Our target is the DUF4399 domain-containing protein from Chromobacterium; the stretch shown may be one domain of it.

Target sequence: MALLALACCAPAQAADAPAPKLVIESPVDGQAVGNALIVRFHAEQIRLAPRYAPAGEPVPAALRGVGHLHVYLDGAAWHWVHATPDPLVLVGLPPGPHQLRLELAAPNHQPLDARQVSFSVSAGDSRRAH

The binder is a 75-residue minibinder, and this is the first incumbent: GMKRYRIEIPIYRYEGDRVKYVRTETAEIDIPDDVYDPDAPYPPDLRDYVERELPIELENGERVANVKVTEELPQ

A model of the two together, with the target as the first chain:
């Protein structure tokens, strides 16, 4: 009697590596910031690099484990790629509320994860004229 | 080809754990179509191109933040 099959080590199930994940470390939601802001983040199970593949095509094996960020600020038409592990620096934002969306993407631009954070830019109370 | 653009180049520096905004420079620059395509859905990270191809005077420790294309210029 052959014990079938439990095939308990089916290699196709070896996708036990966690899916890539994006975490925004700062700012925290609702944080008040000045006119220059460091957005600190990290990505798990993926390395950020400026390597790309055509949209709609499979990611080549040589680019496995690589990704980049799409950066959307306040829903503006201008959005851009951040493709290094360095923190994202935002400067020159007008005072008031802002929303940042970071989208972690594969080299073919397929979305892998996304995070949003809301913050406010302060007008700088200590410099008010009297 | 190439097209000519007006760009904004925000400059910052680190001070310890924080950043300080230094200035934004405005420049006009020719950008090859294979470096920047205004019709592509994801504009590339232009920081390296700008640091390499423009004679921007950066002091030690100054970095370029996200470069924004604000206008395509005629010829």
């Amino acid at each position: 009697m052959a014990l079938l099959a439990l095939a308990c080590c089916a290699p196709a199930q070896a996708a036990d590596a966690p899916a890539p994940k994006l975490v925004i470390e700062s700012p925290v939601d609702g944080q008040a910031v000045g006119n220059a802001l460091i957005v600190r983040f990290h990505a798990e199970q993926i390395r950020l690099a400026p390597r790309y593949a055509p949209a709609g095509e499979p990611v080549p094996a040589a680019l496995r484990g690589v990704g980049h960020l799409h950066v959307y600020l306040d829903g503006a038409a201008w959005h851009w790629v951040h493709a290094t592990p360095d923190p994202l620096v935002l400067v020159g934002l007008p005072p008031g509320p802002h929303q940042l969306r970071l989208e972690l993407a594969a080299p073919n631009h397929q979305p892998l994860d996304a995070r949003q954070v809301s913050f406010s830019v302060s007008a700088g109370d200590s410099r008010r004229a009297h | 080809g190439m097209k000519r653009y007006r760009i904004e180049i925000p400059i910052y520096r680190y001070e310890g754990d924080r950043v300080k905004y230094v200035r934004t420079e405005t420049a006009e620059i020719d950008i090859p179509d294979d470096v920047y395509d205004p019709d592509a859905p994801y504009p590339p990270d232009l920081r390296d191109y700008v640091e390499r191809e423009l004679p921007i005077e950066l002091e030690n420790g100054e970095r370029v933040a996200n470069v924004k294309v604000t206008e395509e210029l005629p010829q």

Nothing here was measured in a lab: the structures are predicted, and each edit's effect is called from a structure prediction model's own judgment of the interface, so whether any of these designs really binds is unknown.

The first variant carries two edits, D17Y and N66G. Binder D17 sits in a loop, loosely near the target's I38 and R40. Binder N66, in another loop, rests against the target's W80. Commit to a guess before reading on, here and for each variant that follows. Annotation for D17Y with N66G: predicted to be strongly affinity-reducing. The model no longer settles on a placement for the binder, so there are no new contacts to read. One inference is that glycine, having no side chain, gives W80 nothing to rest against, but the edits came together and neither can be blamed alone. The incumbent stays as it was.

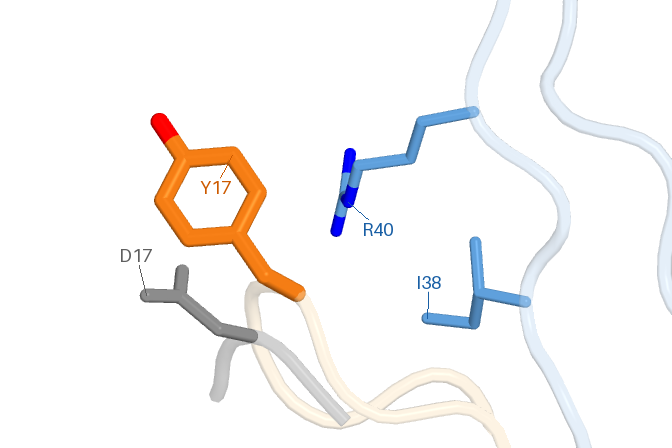
Close-up of D17Y, with the old side chain in gray, the new one in orange and the target's I38 and R40 in blue, the variant laid onto the earlier design's pose. Each close-up shows one of several predicted models, with close polar atoms joined by dashes; only those that persist from model to model count as bonds in the text.

Next come V19L and Y36F. Binder V19, on the second strand, lies against a greasy patch of the target made by A36, L37, I38 and V89. Binder Y36, in a loop, leans on the target's W78. Per the run, V19L with Y36F appears to compromise predicted binding, and by a large margin. No trustworthy interface remains to inspect. Both edits are conservative on paper: leucine is slightly bulkier than valine, and phenylalanine is tyrosine without its hydroxyl. Perhaps the site is sensitive to small changes in shape or polarity, though this variant cannot say at which position. Neither edit is kept.

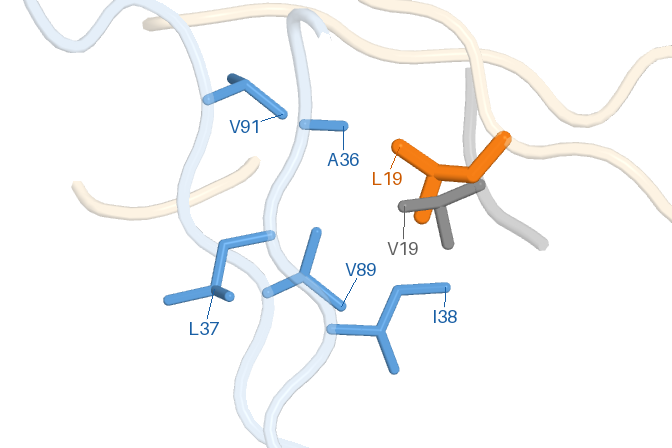
Close-up of V19L, with the target's A36, L37, I38, V89 and V91 drawn.

The next variant changes charge at two strand positions, Y21R and K68E. Binder Y21, on the second strand, covers the target's V91. Binder K68, on the third strand, lies along the target's W78. Entry type: variant. Change: Y21R, K68E. Verdict: predicted to be strongly destabilizing for binding. The model gives no dependable position for either new side chain. A likely reason is that arginine puts a charge where an aromatic ring had covered a greasy valine. The K68E edit may matter as much, and this pair does not separate them. The incumbent is unchanged.

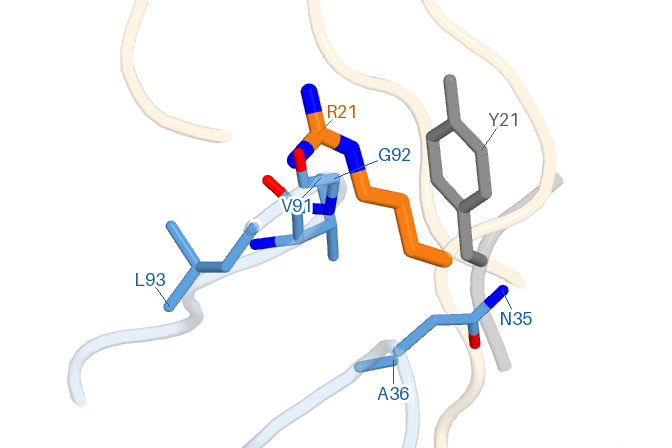
Close-up of Y21R, with the target's N35, A36, V91, G92 and L93 drawn, the variant laid onto the earlier design's pose.

K68Q now tests position 68 alone. The lysine being replaced is the one lying along the target's W78. K68Q seems to diminish predicted affinity, a plain loss though not a large one. Glutamine still reaches W78, while binder V19 gives up its contact with the target's L37. Since the tryptophan contact survives, the inference is that lysine's positive charge was worth something beside that electron-rich ring; glutamine is polar but neutral. K68 stays in the incumbent.

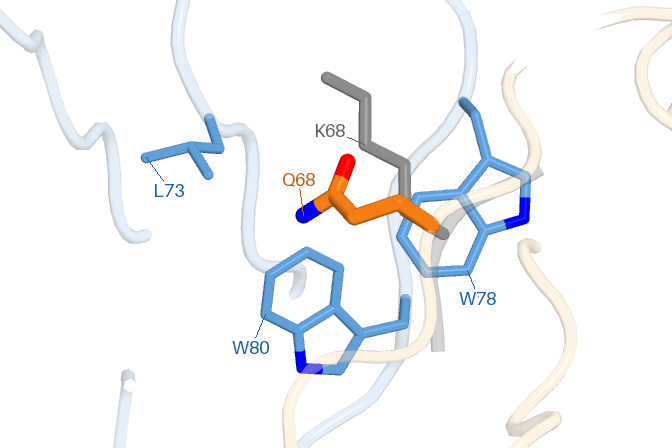
Close-up of K68Q, with the target's L73, W78 and W80 drawn, the old binder laid onto the new pose.

Y42M moves us to a binder loop. Y42 sits against two target histidines, H70 and H109. Engineered into the incumbent, the Y42M mutation is predicted to loosen binding to the target, again plainly rather than drastically. Methionine actually touches more of the target locally, reaching H70, H79, V81 and H109. Elsewhere, binder Y36 and V69 both lose their hold on the target's W78. An aromatic ring may simply suit a cluster of histidines better than a flexible, greasy chain. The lesson is that extra contacts at one position don't guarantee a better interface. The incumbent keeps Y42.

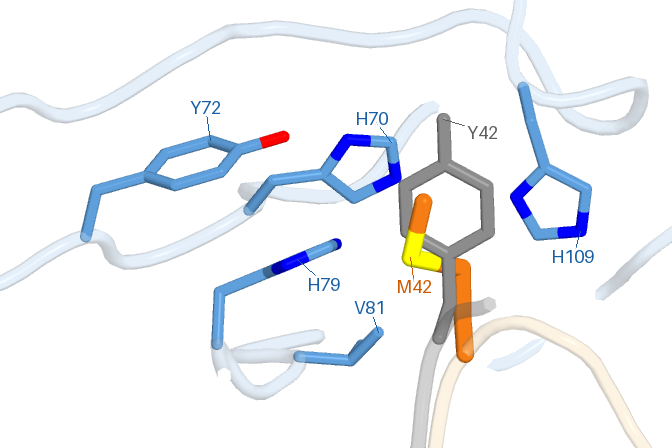
Close-up of Y42M, with the target's H70, Y72, H79, V81 and H109 drawn.

R47E reverses a charge on the binder's first helix. R47 lies only loosely against the target's H82. Annotation for R47E: predicted to be strongly affinity-reducing. The confident placement disappears. The old contact was too slight to explain so large a drop; the most that can be inferred is that a negative charge is poorly tolerated here. R47 remains.

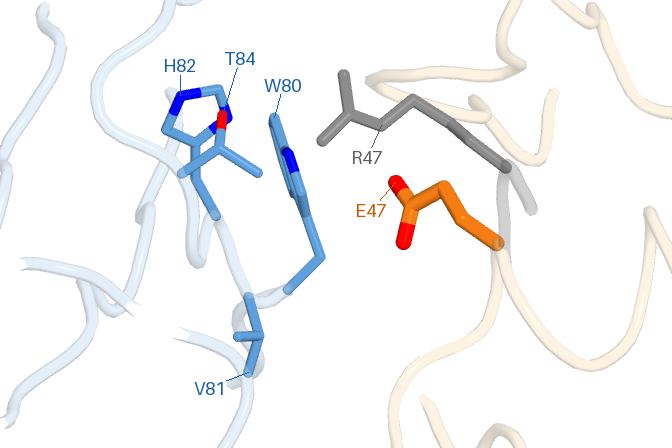
Close-up of R47E, with the target's W80, V81, H82 and T84 drawn.

The next variant pairs P10E with P43W. Binder P10, on the first strand, touches the target's V91. Binder P43, in a loop, sits against the target's W78 and H79, and its backbone hydrogen-bonds to the backbone of V81. Per the run, P10E with P43W appears to compromise predicted binding severely. No reliable contacts can be reported for either replacement. Glutamate brings charge to a greasy valine, and tryptophan brings far more bulk than proline, so either edit could plausibly do harm. The result belongs to the pair, and the incumbent carries on without it.

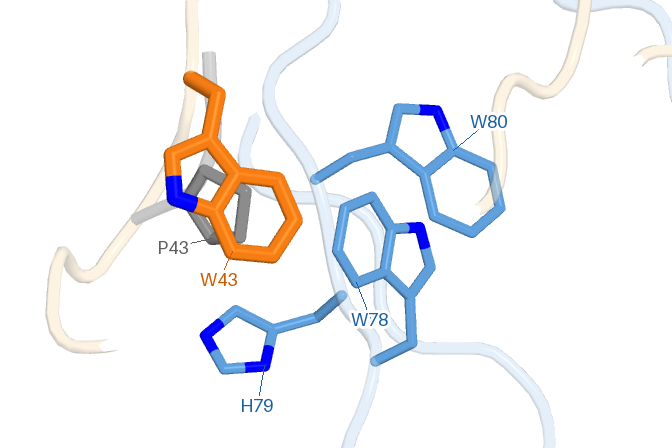
Close-up of P43W, with the target's W78, H79 and W80 drawn, the variant laid onto the earlier design's pose.

A65M enlarges a small loop residue. Binder A65 makes only light contact with the target's V89 and V91. Entry type: variant. Change: A65M. Verdict: predicted to be strongly destabilizing for binding. Methionine is greasy, so its polarity should suit two valines, yet the model loses its grip on the whole arrangement. Size is the natural suspect: there may be little room for a longer side chain. A65 stays.

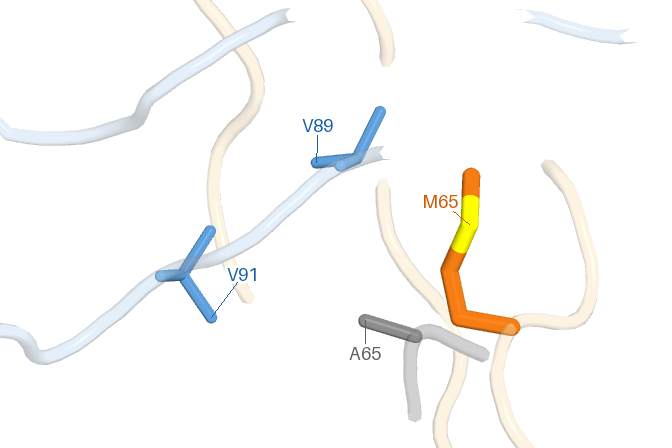
Close-up of A65M, with the target's V89 and V91 drawn.

Y14M swaps an aromatic residue on the binder's first strand for a flexible one. Y14 covers the target's I38. Y14M seems to diminish predicted affinity, a plain loss. Methionine keeps only a light touch on I38. Further off, binder V19 loses V89, and binder Y36 and V69 lose W78. The inference is that tyrosine's broad, rigid ring covers this isoleucine better than methionine can. The incumbent keeps Y14.

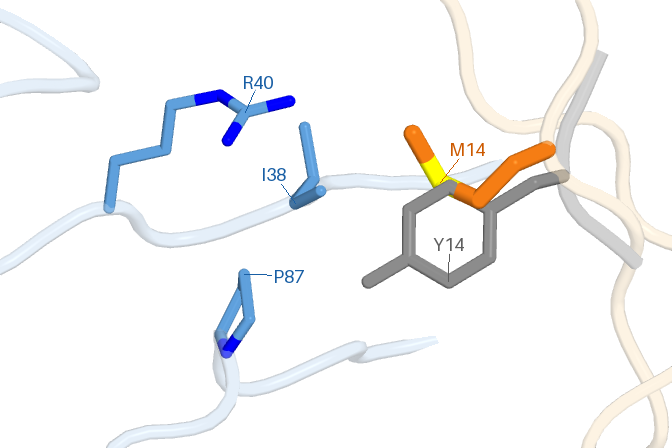
Close-up of Y14M, with the target's I38, R40 and P87 drawn.

V19L returns, this time alongside D45I. V19 still lies on the target's A36, L37, I38 and V89, while binder D45, in a loop, is only lightly placed near the target's V81. Engineered into the incumbent, V19L with D45I is predicted to loosen binding to the target greatly. Again there is no settled pose to examine. V19L has now appeared in two heavily losing pairs, which invites suspicion that leucine's extra bulk fits badly. It has never been tried alone, however, and D45I also removes a negative charge. Both edits are dropped.

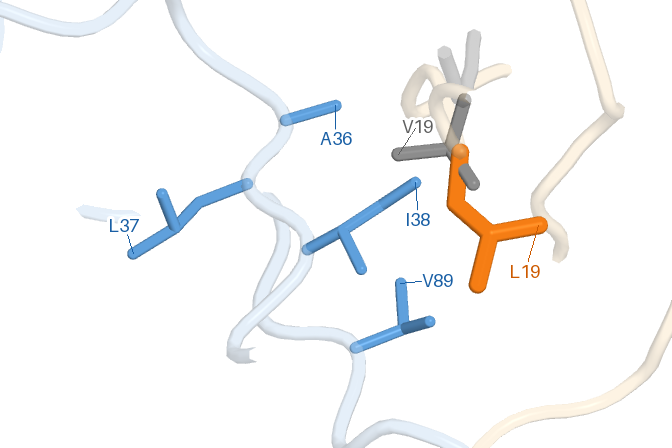
Close-up of V19L, with the target's A36, L37, I38 and V89 drawn, the variant laid onto the earlier design's pose.

Y42R revisits the loop position facing the target's H70 and H109. Annotation for Y42R: predicted to be strongly affinity-reducing. Arginine finds no dependable place in the model. Like methionine it lacks an aromatic ring, and it adds a positive charge beside histidines, which can themselves carry one. That makes a reasonable inference for why it fares worse than methionine did. The incumbent is still the starting design.

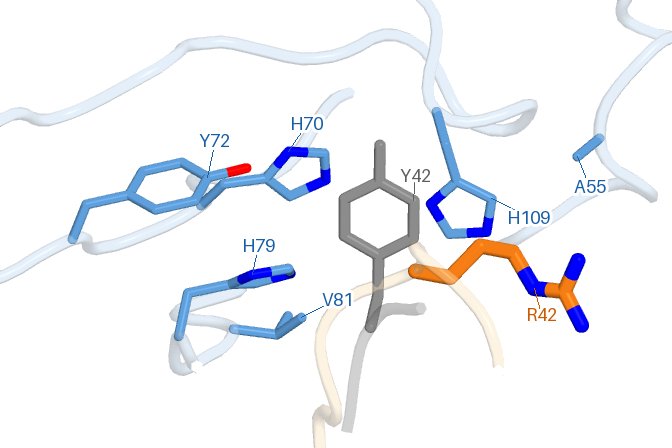
Close-up of Y42R, with the target's A55, H70, Y72, H79, V81 and H109 drawn.

K20E flips a charge on the binder's second strand, at a residue that only grazes the target's A36. Per the run, K20E appears to boost predicted binding, a plain gain. The new glutamate has no lasting contact with the target. Instead the pose shifts: binder P10 moves from V91 to V89, Y12 reaches P87, and V19 gives up A36 and L37 but reaches R40. These contacts don't explain the gain directly. At most, the charge change may favor the shifted pose. K20E is carried forward, so the incumbent now has E20.

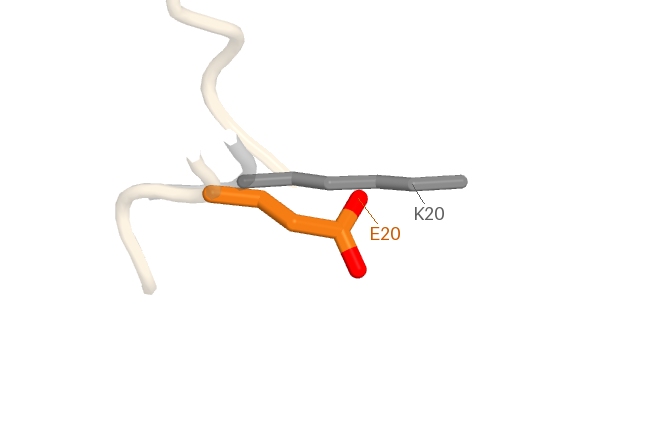
Close-up of K20E, with the old binder laid onto the new pose and no target residue near enough to be drawn.

The new incumbent receives R18I and Y42F together. Binder R18, on the second strand, is only loosely near the target's R40; Y42 sits against the target's H70 and H109. Entry type: variant. Change: R18I, Y42F. Verdict: predicted to be destabilizing for binding, by a plain margin. I18 has no steady contact with the target, while F42 touches H70, H79 and H109. Elsewhere the recent shifts reverse: P10 returns to V91, Y12 leaves P87 and V19 leaves R40. Phenylalanine keeps the ring but loses the polar hydroxyl, which may matter among histidines, though R18I is an equal suspect. Neither edit is adopted.

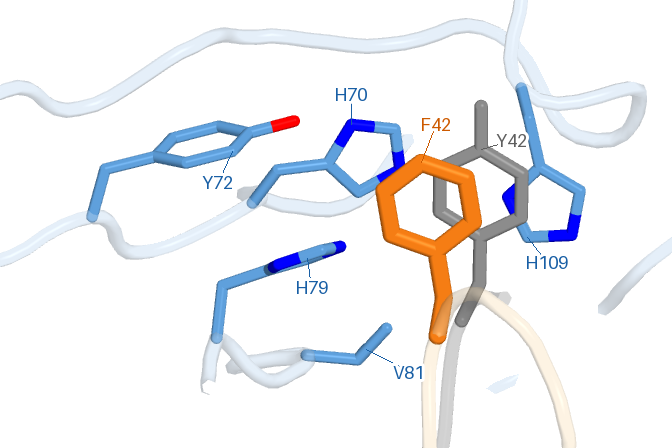
Close-up of Y42F, with the target's H70, Y72, H79, V81 and H109 drawn.

Y12F and N66W come next. Binder Y12, on the first strand, touches the target's P87 and V89. Binder N66, in its loop, now rests on the target's L88, and its side chain hydrogen-bonds to the backbone of V89. Y12F with N66W seems to enhance predicted affinity, and the gain is large. F12 keeps V89. W66 gives up the hydrogen bond and spreads over the target's W78, W80, L90 and V91. The pose shifts again, and V19 recovers A36, L37 and V89. A large aromatic side chain suits such a greasy, tryptophan-rich surface, which probably helps, but the credit belongs to the pair. Both edits join E20 in the incumbent.

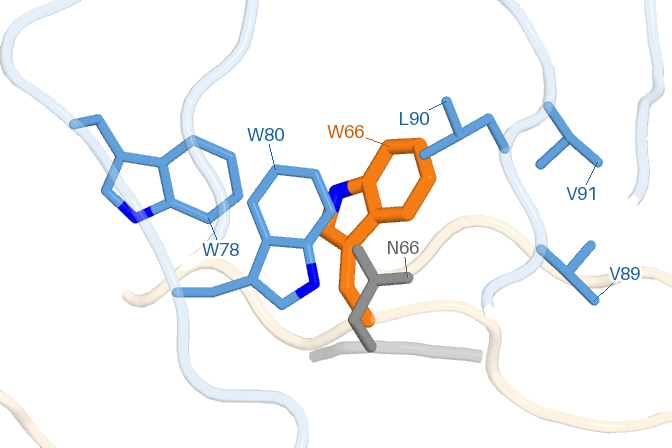
Close-up of N66W, with the target's W78, W80, V89, L90 and V91 drawn, the old binder laid onto the new pose.

A65E tests the small loop residue again, in this new setting. A65 still lies lightly against the target's V89 and V91. Engineered into the incumbent, the A65E mutation is predicted to loosen binding to the target greatly. The model can't place the glutamate with any assurance. Methionine failed here in the earlier background too, so the shared feature is size; glutamate adds a charge facing valines. A65 is retained.

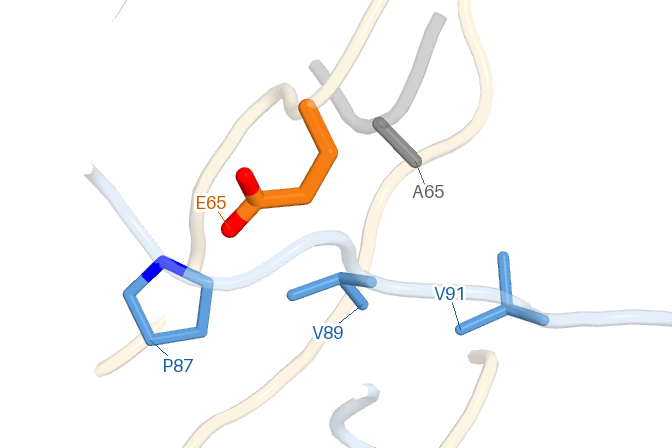
Close-up of A65E, with the target's P87, V89 and V91 drawn, the variant laid onto the earlier design's pose.

F12Y and W66Y change both recently altered positions to tyrosine. Binder F12 rests on the target's V89, and W66 covers W78, W80, L90 and V91. Annotation for F12Y with W66Y: predicted to be strongly affinity-reducing. Y12 still meets V89. Y66 keeps both tryptophans but loses L90 and V91. Tyrosine is smaller than tryptophan, which fits the lost coverage. The added hydroxyl at position 12 may also count, and the variant doesn't divide the blame. F12 and W66 stay.

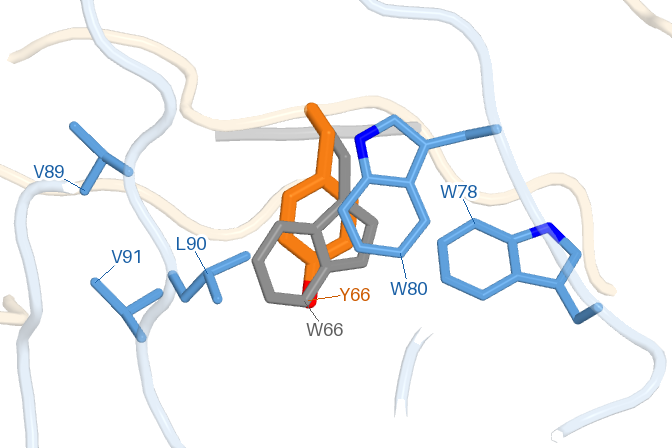
Close-up of W66Y, with the target's W78, W80, V89, L90 and V91 drawn.

F12Q tests position 12 alone, replacing the ring that rests on the target's V89. Per the run, F12Q appears to compromise predicted binding severely. The interface is no longer confidently modelled. The inference is straightforward: glutamine is polar and has no ring, a poor match for a valine that phenylalanine covers well. The incumbent keeps F12.

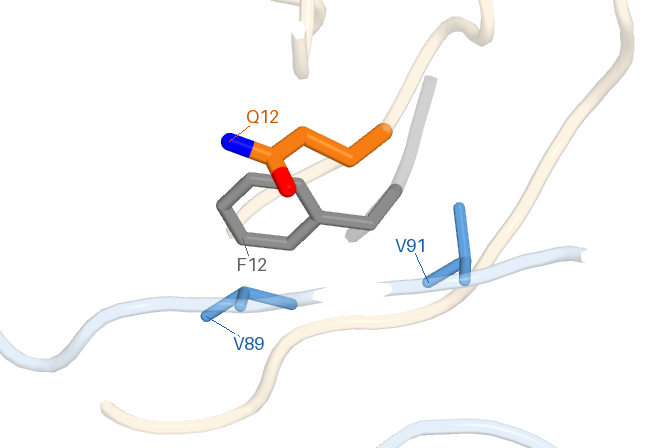
Close-up of F12Q, with the target's V89 and V91 drawn.

Y21I does the same for position 21. In the current pose, binder Y21 touches the target's N35, V91 and G92. Entry type: variant. Change: Y21I. Verdict: predicted to be strongly destabilizing for binding. Isoleucine keeps V91 but loses N35 and G92, and binder V19 loses L37. So greasiness alone doesn't seem to be enough here; tyrosine's larger ring probably provides the reach. Y21 stays.

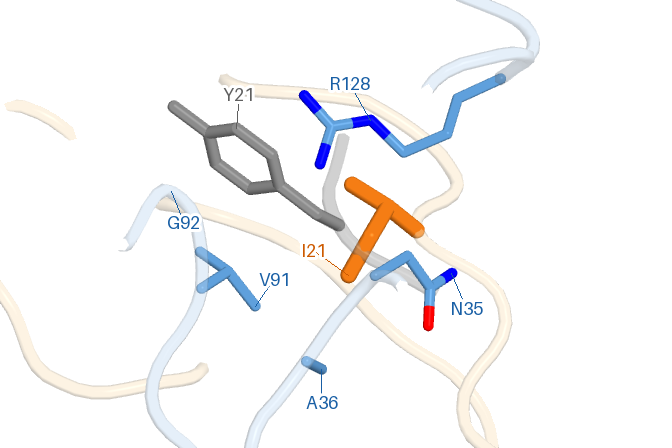
Close-up of Y21I, with the target's N35, A36, V91, G92 and R128 drawn.

Y42H brings one more side chain to the histidine-facing loop. Binder Y42 now touches the target's H70, H79 and H109. Y42H seems to enhance predicted affinity, a plain gain. H42 keeps all of those neighbors and adds a hydrogen bond to H79. Nearby, binder P43 gains contact with H79 and V81, while P41 loses its backbone hydrogen bond to H79. Histidine is both aromatic and polar, a combination that plausibly suits this cluster. Y42H is carried forward.

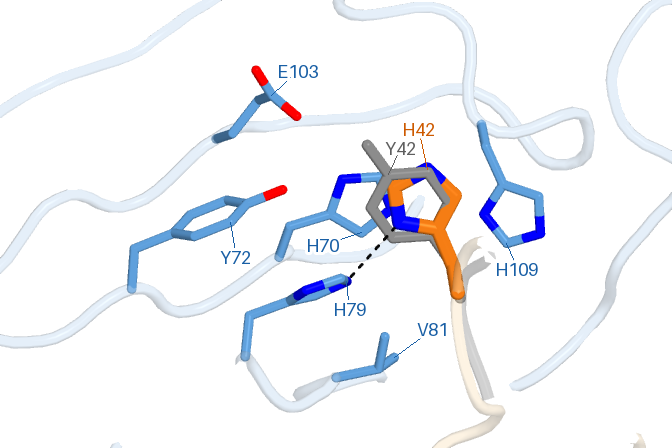
Close-up of Y42H, with the target's H70, Y72, H79, V81, E103 and H109 drawn.

That variant is the overall best. It differs from the starting design by Y12F, K20E, Y42H and N66W, and is predicted to be far better than the start.

Final design: GMKRYRIEIPIFRYEGDRVEYVRTETAEIDIPDDVYDPDAPHPPDLRDYVERELPIELENGERVAWVKVTEELPQ

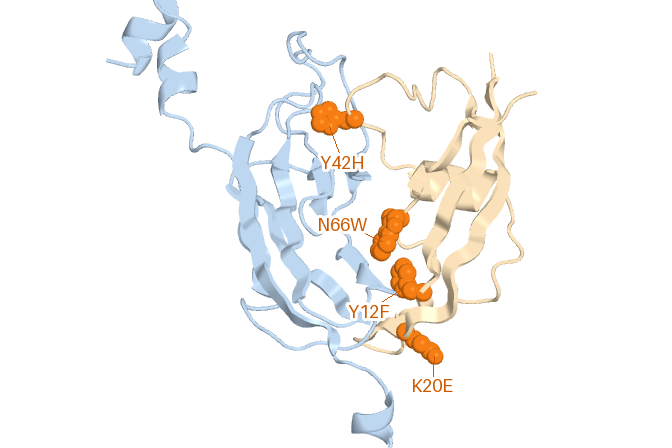
The whole final complex, with the target in pale blue, the binder in pale orange and the side chains that differ from the start as orange spheres.

What does this target want from a binder? The predictions favor broad aromatic cover over its greasy strands. At position 66, tryptophan spans the target's W78, W80, L90 and V91; the variants with glycine or tyrosine there fared much worse, though each carried a second edit. Position 12 favors a ring on V89: glutamine alone was heavily penalized, while the choice between phenylalanine and tyrosine was never isolated. Position 21 favors tyrosine, since isoleucine alone cost a great deal, and position 14 favors tyrosine over methionine against I38.

Facing the target's histidines, position 42 favors a side chain that is both aromatic and polar. Histidine did best, tyrosine was serviceable, and methionine and arginine lost ground. Phenylalanine also lost, but with R18I beside it.

Charge matters around the edges. The predictions favor lysine at 68 beside W78, and arginine over glutamate at 47, where the final model shows hydrogen bonds to the target's H82 and T84. Glutamate at 20 helps for reasons the contacts don't reveal.

As for what to avoid, the predictions disfavor enlarging A65, whether with a greasy or a charged side chain. Valine at 19 is worth keeping as a precaution, since leucine appeared only in losing pairs. The edits at 10, 17, 36, 43 and 45 were likewise never tested alone, so their individual effects remain open.